# Designing a nanobody against an archaeal winged helix-turn-helix protein

The target is an ArnR1-like winged helix-turn-helix domain-containing protein from Archaea.

Target sequence: MKAKRTKLEIIRDMLNILQRNRKVKITHLIYKANLSNNSIKPYLDDLLKNGLVEQYAEDDQKLFRITMKGNEFLMEFSKIKVFSESFGL

The binder is a nanobody, numbered sequentially along the chain shown.

Starting nanobody: QVQLQESGGGLVQAGGSLRLSCAASGRTSSIVSMGWFRQAPGKEREFVATILWLFGRTYYTDSVKGRFTISRDNAKNTVYLQMNSLKPDDTAVYYCAAARRYSGYEIEPDDVNYWGQGTQVTVSS

Modelled complex:
């Protein structure tokens, strides 16, 4: 059985998906993040509220992308990981 | 392109109510949020309220919370601003705004893609 992700890990996964992919629709984000229509709402709300993600329209599609603030958030994640690994964690 | 047509402005006594409407036409599928700004004489245009297409979330500037309600009629591509308990300080030209992108809670003026022509709201004491 796969270990259940924490909220922070789910947010990281969503931001990584948006960083690596272009023209991401909500249905693709749900699928790639291994979420459901209901479970994605609070996470997506938090990402938009805090300016880590933006929604935009292009070619009559409603899409999502990571912001500069979202990229900075991911960099802080990477710093914690590198620091933890230097202590053998 | 998108055209925005406001209606519902006018003169009202303090404590009264008005309902503004903003009908969007054209390529409305490009819009992810709509909202209202207002500009009083001698002041800068200020954010009033927004409604997001995503989950129907709404946000208000502090001075109108509890008095104003923004809503959307999906079938008519129309956004409404119900303004209750009006005060003379609410006197302004009200502008409908639409954006093709958003992040955060309110529409930034620089992110507005389409403006309406404005409708005057005058609140007498």
């Amino acid at each position: 059985m796969k270990a259940k992700r924490t909220k922070l890990e789910i947010i990281r996964d969503m931001l990584n998906i948006l960083q690596r992919n272009r023209k991401v629709k909500i249905t693709h984000l749900i699928y790639k993040a291994n979420l459901s229509n209901n479970s994605i709402k609070p996470y997506l709300d938090d990402l938009l509220k805090n300016g880590l993600v933006e929604q935009y329209a292009e070619d009559d599609q409603k899409l999502f992308r990571i912001t500069m603030k979202g990229n900075e958030f991911l960099m802080e994640f990477s710093k914690i990981k590198v620091f933890s690994e230097s202590f053998g964690l | 392109q998108v055209q925005l047509q406001e209606s519902g402005g006018g003169l009202v006594q303090a404590g009264g109510s008005l309902r503004l409407s903003c009908a969007a036409s054209g390529r409305t599928s490009s819009i992810v949020s709509m909202g209202w700004f207002r500009q009083a004489p001698g002041k800068e245009r200020e954010f009033v309220a927004t409604i997001l297409w995503l989950f129907g979330r709404t946000y208000y500037t502090d001075s109108v919370k509890g008095r104003f309600t923004i809503s959307r009629d999906n079938a008519k591509n129309t956004v409404y601003l119900q303004m209750n308990s009006l005060k003379p300080d609410d006197t302004a030209v009200y502008y409908c705004a639409a954006a093709r992108r958003y992040s955060g809670y309110e529409i930034e003026p620089d992110d507005v893609n389409y403006w309406g022509q404005g409708t005057q709201v005058t609140v007498s004491s």

Structures and binding effects alike are computed here, not measured, and either could be wrong.

## The CDR2 loop against the target's helices

The starting nanobody is the first baseline. Its Phe55, in CDR2, lies against four residues on the target's helices: Ile26, Lys41, Leu44 and Asp45. The first mutant carries F55R, which puts a long, positively charged side chain where the aromatic ring was. Would the F55R mutant outcompete the baseline for the target?

Result: No, it would plausibly lose, and by a wide margin in the prediction. The baseline stays. The model finds no trustworthy placement for Arg55, so there are no new contacts to read. A likely reason is that a charged chain is a poor substitute for a ring resting partly on nonpolar Ile26 and Leu44.

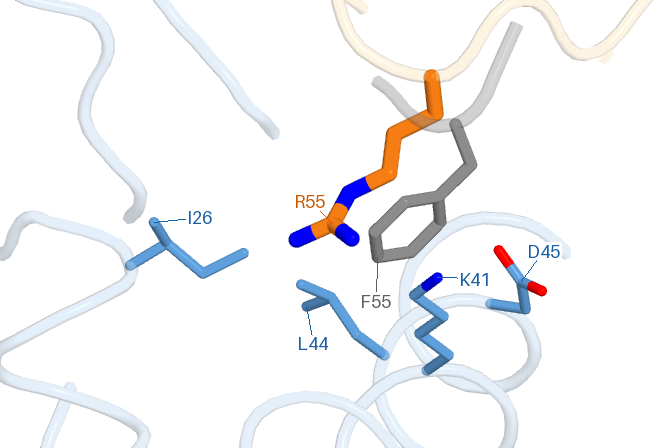
Close-up of F55R laid onto the earlier design's pose, with the old side chain in gray, the new one in orange and the target's Ile26, Lys41, Leu44 and Asp45 in blue. Here and below, any dashes link polar atoms that lie close in one sampled model; the discussion ignores those that don't recur across predictions.

## CDR1 and CDR3 along the target's strands

The next mutant combines V32I in CDR1 with Y102N in CDR3. Val32 nestles against the target's Gln55, Tyr56, Ala57 and Lys62. Tyr102 lies against Leu48 and Gln55, and its backbone hydrogen-bonds with the backbone of Gln55. Which direction does binding move with V32I/Y102N?

Result: Nowhere, by the prediction; it stays about level, and the baseline is kept. Ile32 touches the same four residues as Val32, as might be expected of two similar nonpolar side chains. Asn102 keeps the backbone bond but loses the packing. Hydrogen bonds from Ser103 to Val53 and from Gly104 to Leu48 also disappear, and the contacts don't explain why the mutant still holds even.

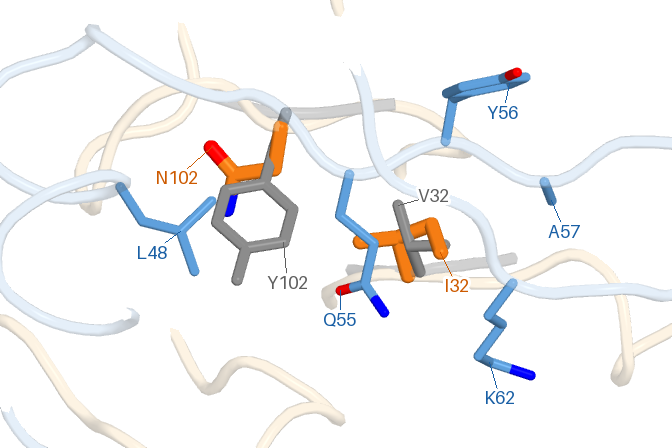
Close-up of V32I/Y102N with the target's Leu48, Gln55, Tyr56, Ala57 and Lys62.

Two CDR3 neighbours now change together, in R101W/Y102R. In the baseline, Arg101 forms a salt bridge with the target's Glu54 and lies against Tyr56, though it also sits near the like-charged Arg65. Tyr102 has the contacts with Leu48 and Gln55 already described. Is R101W/Y102R a favourable change for binding the target?

Result: No, it is predicted to be strongly unfavourable, and the baseline stands. Neither new side chain is placed reliably. The pair removes a positive charge facing Glu54 and adds one next door, which may be part of the trouble, but the two replacements cannot be judged separately.

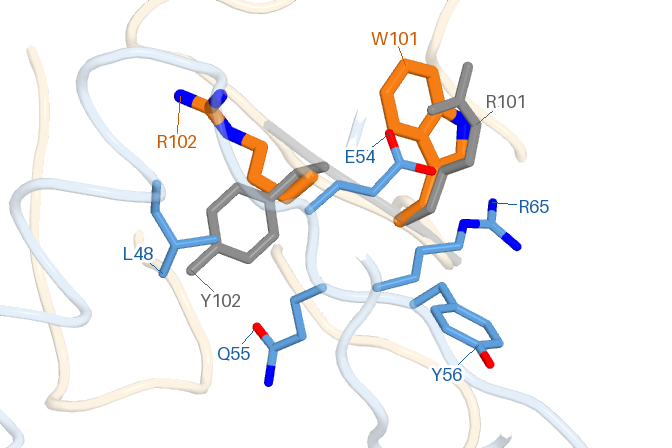
Close-up of R101W/Y102R with the target's Leu48, Glu54, Gln55, Tyr56 and Arg65.

Further along CDR3, Tyr105 rests against Lys49 on one of the target's helices. The mutant Y105R brings a positive side chain towards that positive lysine. Does Y105R compromise recognition of the target?

Result: No, recognition is predicted to improve, by a plain margin, and Y105R joins the baseline. The contacts don't explain the gain. Arg105 sits close to the like charge of Lys49, while the Arg101 salt bridge with Glu54 and the packing of Tyr102 on Leu48 both drop out.

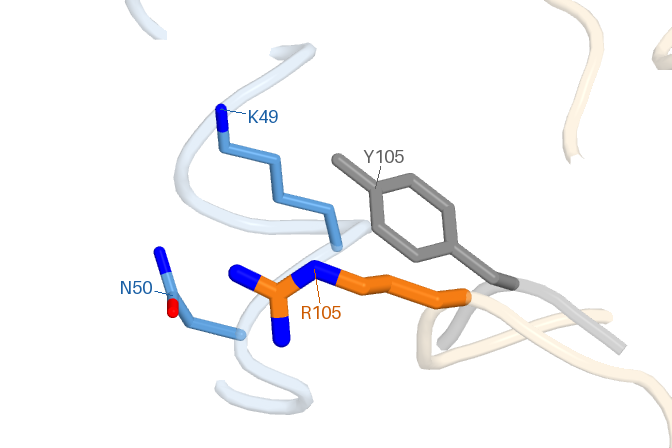
Close-up of Y105R with the target's Lys49 and Asn50.

In this new baseline, Tyr102 is left with its backbone-to-backbone hydrogen bond to the target's Gln55. The replacement Y102W swaps one aromatic side chain for a larger one. Does Y102W push the affinity of the binder up or down?

Result: Down, and steeply, according to the prediction, so the baseline is unchanged. Trp102 has no dependable pose. Its extra bulk may be hard to fit between the neighbouring chains.

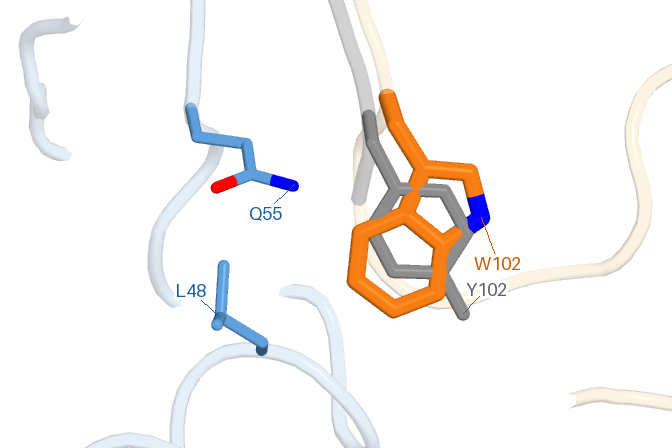
Close-up of Y102W with the target's Leu48 and Gln55.

## CDR2 and its neighbours

The mutant R27H/F55E reaches across two loops. In CDR1, Arg27 forms a salt bridge with the target's Asp60. In CDR2, Phe55 still covers Ile26, Lys41, Leu44 and Asp45. What is the effect of R27H/F55E on binding to the target?

Result: Negative, with a large predicted loss; the baseline holds. Neither His27 nor Glu55 is placed with any certainty. Histidine is a weaker positive partner for Asp60, and glutamate brings a negative charge near Asp45. Either could contribute, and this mutant does not separate them.

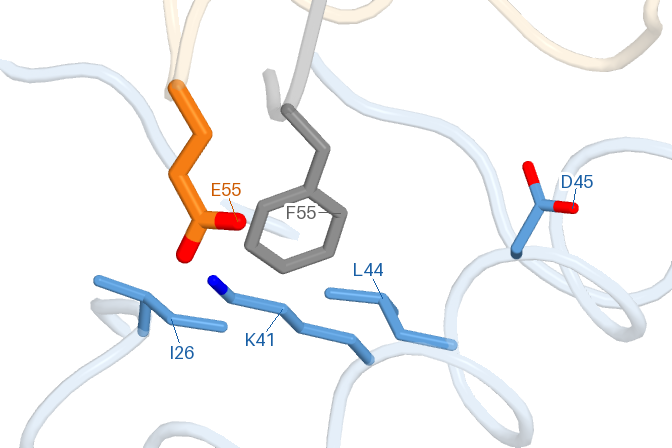
Close-up of F55E with the target's Ile26, Lys41, Leu44 and Asp45.

A gentler replacement at the same position is F55L, which keeps a nonpolar side chain but gives up the aromatic ring. The old residue's four helix contacts are the same as before. Would the F55L mutant outcompete the baseline?

Result: Plausibly not; it is predicted to lose heavily, and the baseline remains. Leu55 has no pose worth reading. Being nonpolar is apparently not enough here, and the smaller side chain may leave part of the ring's space unfilled.

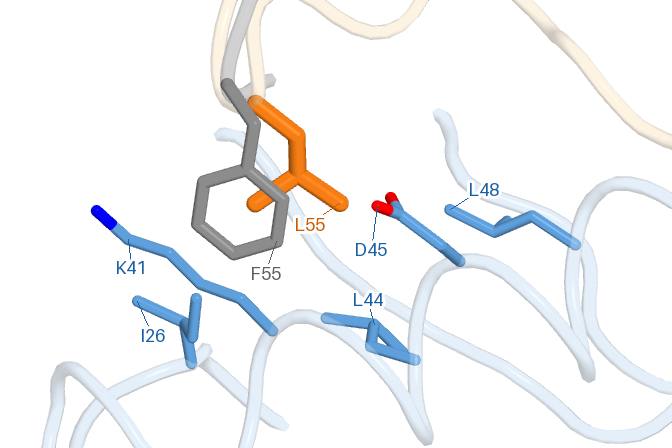
Close-up of F55L with the target's Ile26, Lys41, Leu44, Asp45 and Leu48.

The same F55L now comes with W53H, also in CDR2. Trp53 only grazes the target's Lys62, whereas Phe55 has its usual helix contacts. Which direction does binding move with W53H/F55L?

Result: Downward, and far, in the prediction; the baseline stays. Neither His53 nor Leu55 has a reliable position. F55L alone is already predicted to cost a great deal, so this mutant says little about histidine at position 53.

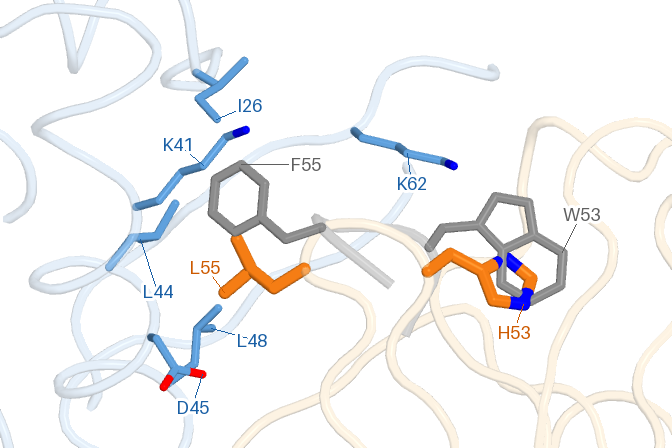
Close-up of W53H/F55L with the target's Ile26, Lys41, Leu44, Asp45, Leu48 and Lys62.

The mutant R27N/S103A trims two polar contacts at once. Arg27 has its salt bridge with Asp60. In CDR3, the side chain of Ser103 hydrogen-bonds to the backbone of the target's Val53, and the residue also lies against Glu54. Is R27N/S103A favourable for binding the target?

Result: No, it is predicted to be very unfavourable, and the baseline is retained. The new residues cannot be placed confidently. Asparagine carries no charge to pair with Asp60, and alanine has no hydroxyl with which to hydrogen-bond, so both losses are plausible causes. Their shares remain unknown.

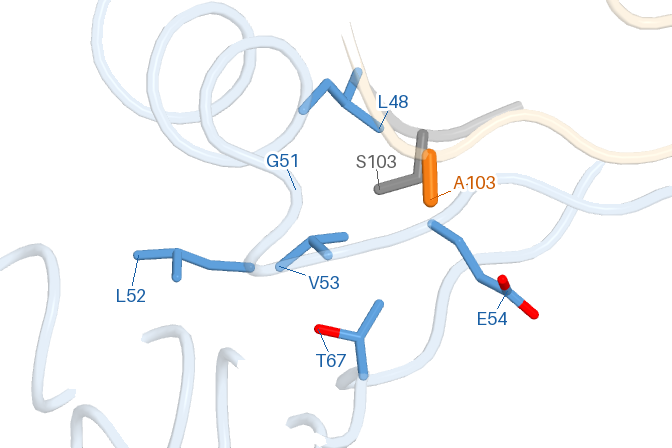
Close-up of S103A with the target's Leu48, Gly51, Leu52, Val53, Glu54 and Thr67.

Next, W53A reduces the large Trp53 to a small alanine. The old side chain has only a marginal contact with the target's Lys62. Does W53A compromise recognition of the target?

Result: No, recognition is predicted to be essentially unaffected, and the baseline is kept as it was. Ala53 rests against Lys62, and Arg101 regains its salt bridge with Glu54. Since tryptophan contributes so little contact here, losing its bulk probably costs little.

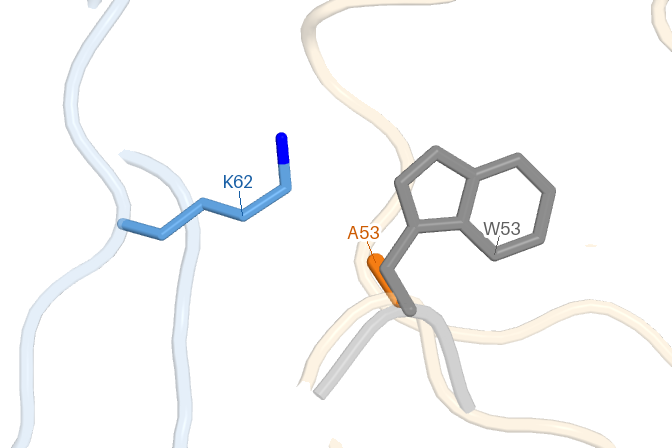
Close-up of W53A with the target's Lys62.

In CDR1, Ile31 also has no more than a slight contact with Lys62. The replacement I31T exchanges a nonpolar side chain for a smaller one bearing a hydroxyl. Does I31T push the affinity of the binder up or down?

Result: Up, by a plain margin in the prediction, so I31T joins Y105R in the baseline. Thr31 makes only slight contacts, with Ala57 and Lys62, and Tyr102 once again lies against Leu48. A polar side chain may suit this thinly covered spot better than isoleucine, though the contacts give only weak support for that.

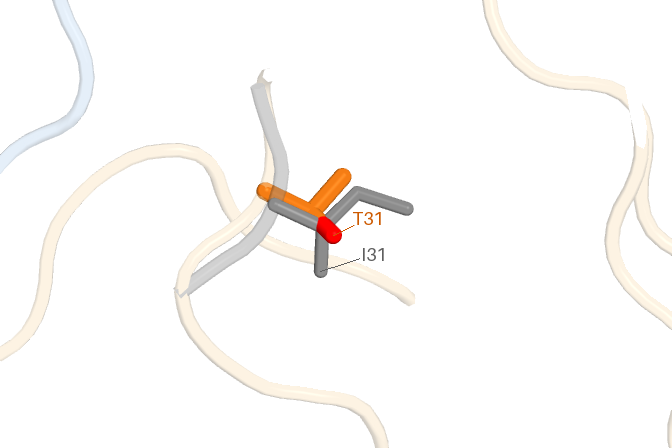
Close-up of I31T, where no target residue is close enough to be drawn.

Back in CDR2, Phe55 now lies against the target's Ile26, Lys41 and Leu44. The mutant F55Q replaces it with a polar, uncharged side chain. What is the effect of F55Q on binding to the target?

Result: Negative, and the predicted drop is large. The baseline does not change. Gln55 has no trustworthy pose. With the rest of the loop as it is, a polar chain probably makes poor use of the nonpolar surface that the ring covers.

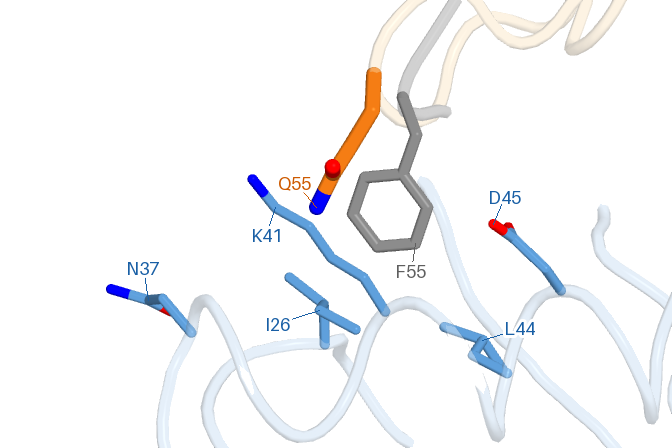
Close-up of F55Q with the target's Ile26, Asn37, Lys41, Leu44 and Asp45.

Ser30, in CDR1, makes slight contact with the target's Ala57 and Asp60. The replacement S30R offers Asp60 a positive charge. Would the S30R mutant outcompete the baseline?

Result: No, it would plausibly lose, by a plain rather than a large predicted margin, and the baseline remains. Arg30 does form a salt bridge with Asp60, and the binder's Tyr59 gains a hydrogen bond to Asp45, but Tyr102 loses its packing on Leu48. Arg27 already offers Asp60 a positive charge, so a second may add little.

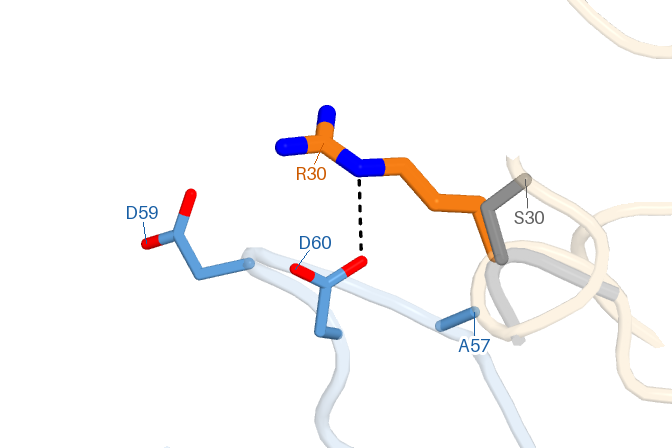
Close-up of S30R with the target's Ala57, Asp59 and Asp60.

## CDR3 beside Val53 and Glu54

The mutant S103N tests Ser103 by itself. The serine side chain hydrogen-bonds to the backbone of Val53, and the residue lies against Glu54. Which direction does binding move with S103N?

Result: Downward, by a large predicted step, leaving the baseline in place. Asn103 is placed, still lies against Glu54 and hydrogen-bonds to it, but the bond to Val53's backbone is gone. The larger side chain may be unable to keep serine's place.

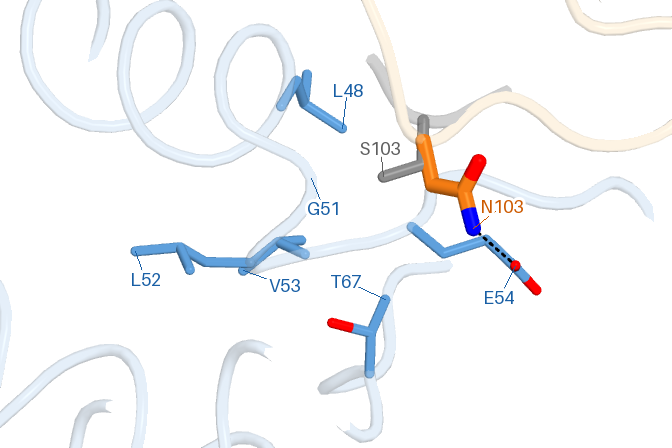
Close-up of S103N with the target's Leu48, Gly51, Leu52, Val53, Glu54 and Thr67.

The next mutant is S29H/R101M. Ser29, in CDR1, lies against the target's Asp60 and hydrogen-bonds to it, while its backbone bonds to Lys62. Arg101, in CDR3, lies against Glu54 and Tyr56, close to the like charge of Arg65. Is S29H/R101M a favourable change for binding the target?

Result: No, it is predicted to be very unfavourable, and the baseline stays. His29 loses the hydrogen bond to Asp60 but keeps its other contacts. Met101 still touches Glu54 and Tyr56. Trp53 gains packing on Lys62, while Ser103 loses its bond to Val53. Removing a positive charge beside Glu54 may matter, but the effects of the two replacements are not separated.

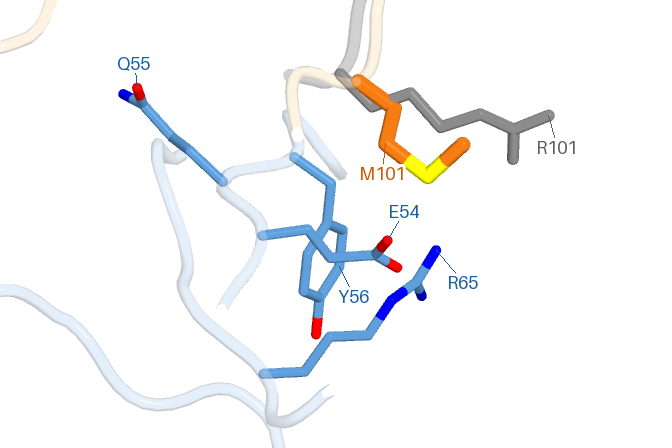
Close-up of R101M with the target's Glu54, Gln55, Tyr56 and Arg65.

Two CDR3 residues that hold the target through their backbones change in R100L/G104R. Arg100 pairs this way with the target's Ala57, and Gly104 with Leu48. Does R100L/G104R compromise recognition of the target?

Result: Yes, recognition is predicted to be badly compromised, and the baseline is kept. Neither new residue has a dependable pose. A long arginine in place of glycine could crowd the close approach to Leu48, though R100L may also contribute.

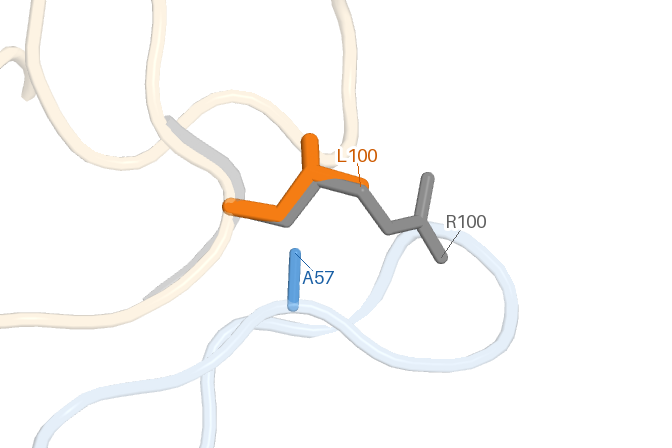
Close-up of R100L laid onto the earlier design's pose, with the target's Ala57.

## Two CDR2 positions facing the helices

The mutant F55Q/R57S changes two nearby CDR2 residues. Phe55 lies against the target's Ile26, Lys41 and Leu44, and Arg57 packs against Asp45 and forms a salt bridge with it. Does F55Q/R57S push the affinity of the binder up or down?

Result: Up, by a plain margin in the prediction, and both replacements enter the baseline. The binder's Gln55 hydrogen-bonds to the target's own Gln55, and Ser57 hydrogen-bonds to Asp45. Leu54 shifts its packing from Leu44 to Ile26 and Lys62, and the backbone of Thr31 bonds to Lys62. Arg105 loses its packing on Lys49. Two short polar contacts may replace the ring and the salt bridge adequately, but only as a set: F55Q alone is predicted to fail, and R57S alone is untested.

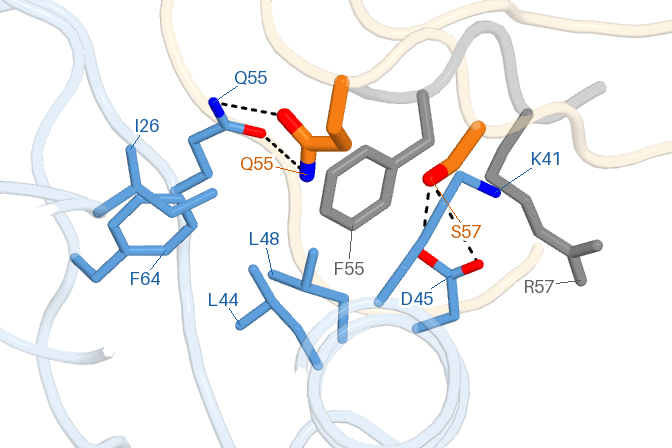
Close-up of F55Q/R57S with the target's Ile26, Lys41, Leu44, Asp45, Leu48, Gln55 and Phe64.

## CDR3 at Glu54, and the CDR1 and CDR2 edge

Arg101 still lies against Glu54 and Tyr56, near Arg65. The replacement R101H keeps a ring-bearing, polar side chain there but usually gives up the full positive charge. What is the effect of R101H on binding to the target?

Result: Negative, by a plain predicted margin, and the baseline stands. His101 touches the same two residues and escapes the like charge of Arg65, so the listed contacts don't explain the loss. Weaker attraction to the negative Glu54 is a possible reason.

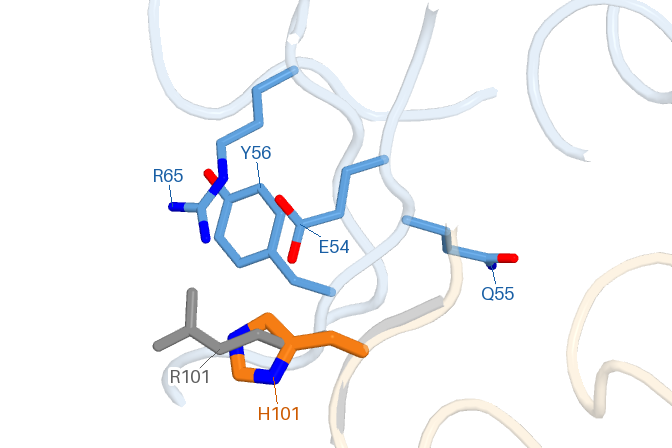
Close-up of R101H with the target's Glu54, Gln55, Tyr56 and Arg65.

The mutant T31I/L52M returns isoleucine to position 31 and alters CDR2 as well. The backbone of Thr31 hydrogen-bonds to the target's Lys62, and Leu52 makes slight contact with Leu48 and Gln55. Would the T31I/L52M mutant outcompete the baseline?

Result: No, it would plausibly lose by a wide predicted margin, so the baseline is unchanged. Ile31 only skims Lys62, without the backbone bond, while Met52 gains packing on Gln55. The lost bond may contribute, but the share of each replacement is unresolved.

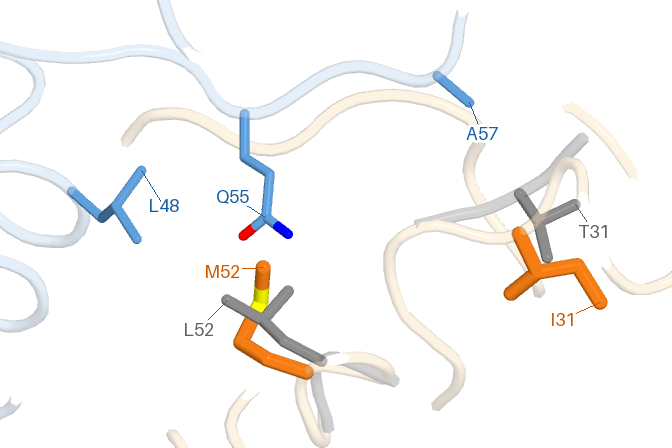
Close-up of T31I/L52M with the target's Leu48, Gln55 and Ala57.

The overall best design is therefore the starting nanobody with I31T, F55Q, R57S and Y105R. It is predicted to bind far better than the start.

Final nanobody: QVQLQESGGGLVQAGGSLRLSCAASGRTSSTVSMGWFRQAPGKEREFVATILWLQGSTYYTDSVKGRFTISRDNAKNTVYLQMNSLKPDDTAVYYCAAARRYSGREIEPDDVNYWGQGTQVTVSS

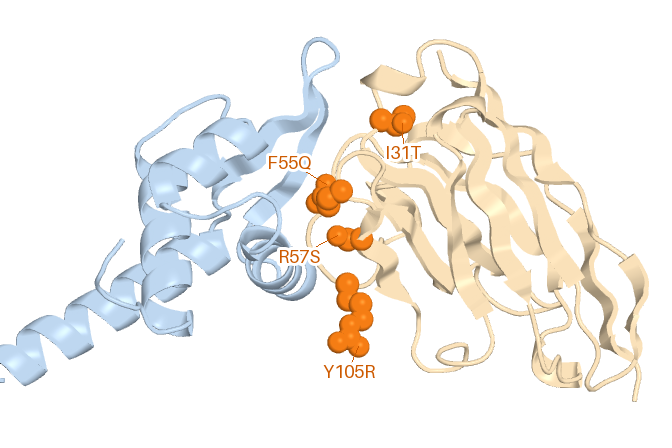
The whole final complex, with the target in pale blue, the binder in pale orange and the side chains that differ from the start as orange spheres.

## What this target wants from a binder

The predictions favor a CDR3 that runs along the target's strand, held by backbone hydrogen bonds from positions 100, 102, 104 and 105. Position 102 is best left as tyrosine: tryptophan alone is costly, while asparagine holds level alongside V32I. Gly104 and Arg100 are safest untouched, although they are tested only together.

Position 103 calls for a small side chain that can hydrogen-bond to Val53's backbone. Asparagine fails there alone, and alanine fails in company with R27N. Position 101 favors arginine beside Glu54; histidine is worse, and methionine and tryptophan appear only in losing pairs. Arginine is also preferred over tyrosine at 105, for reasons the contacts leave open.

In CDR1, the predictions favor threonine over isoleucine at 31, a compact nonpolar residue at 32, and serine rather than arginine at 30. Arg27 and Ser29 both serve Asp60, but their replacements are tested only in pairs, so their individual worth is uncertain.

In CDR2, positions 55 and 57 are best treated as a unit. With Arg57 present, phenylalanine is favored at 55, and arginine, leucine and glutamine each fail as single replacements. With Ser57, glutamine becomes the better choice. Position 53 tolerates alanine as readily as tryptophan.

The broad cautions are to avoid extra bulk at 102 and 103, to avoid giving up the positive charge at 101, and not to assume that an added salt bridge helps, as S30R shows. A replacement that fails alone can still succeed with the right neighbour.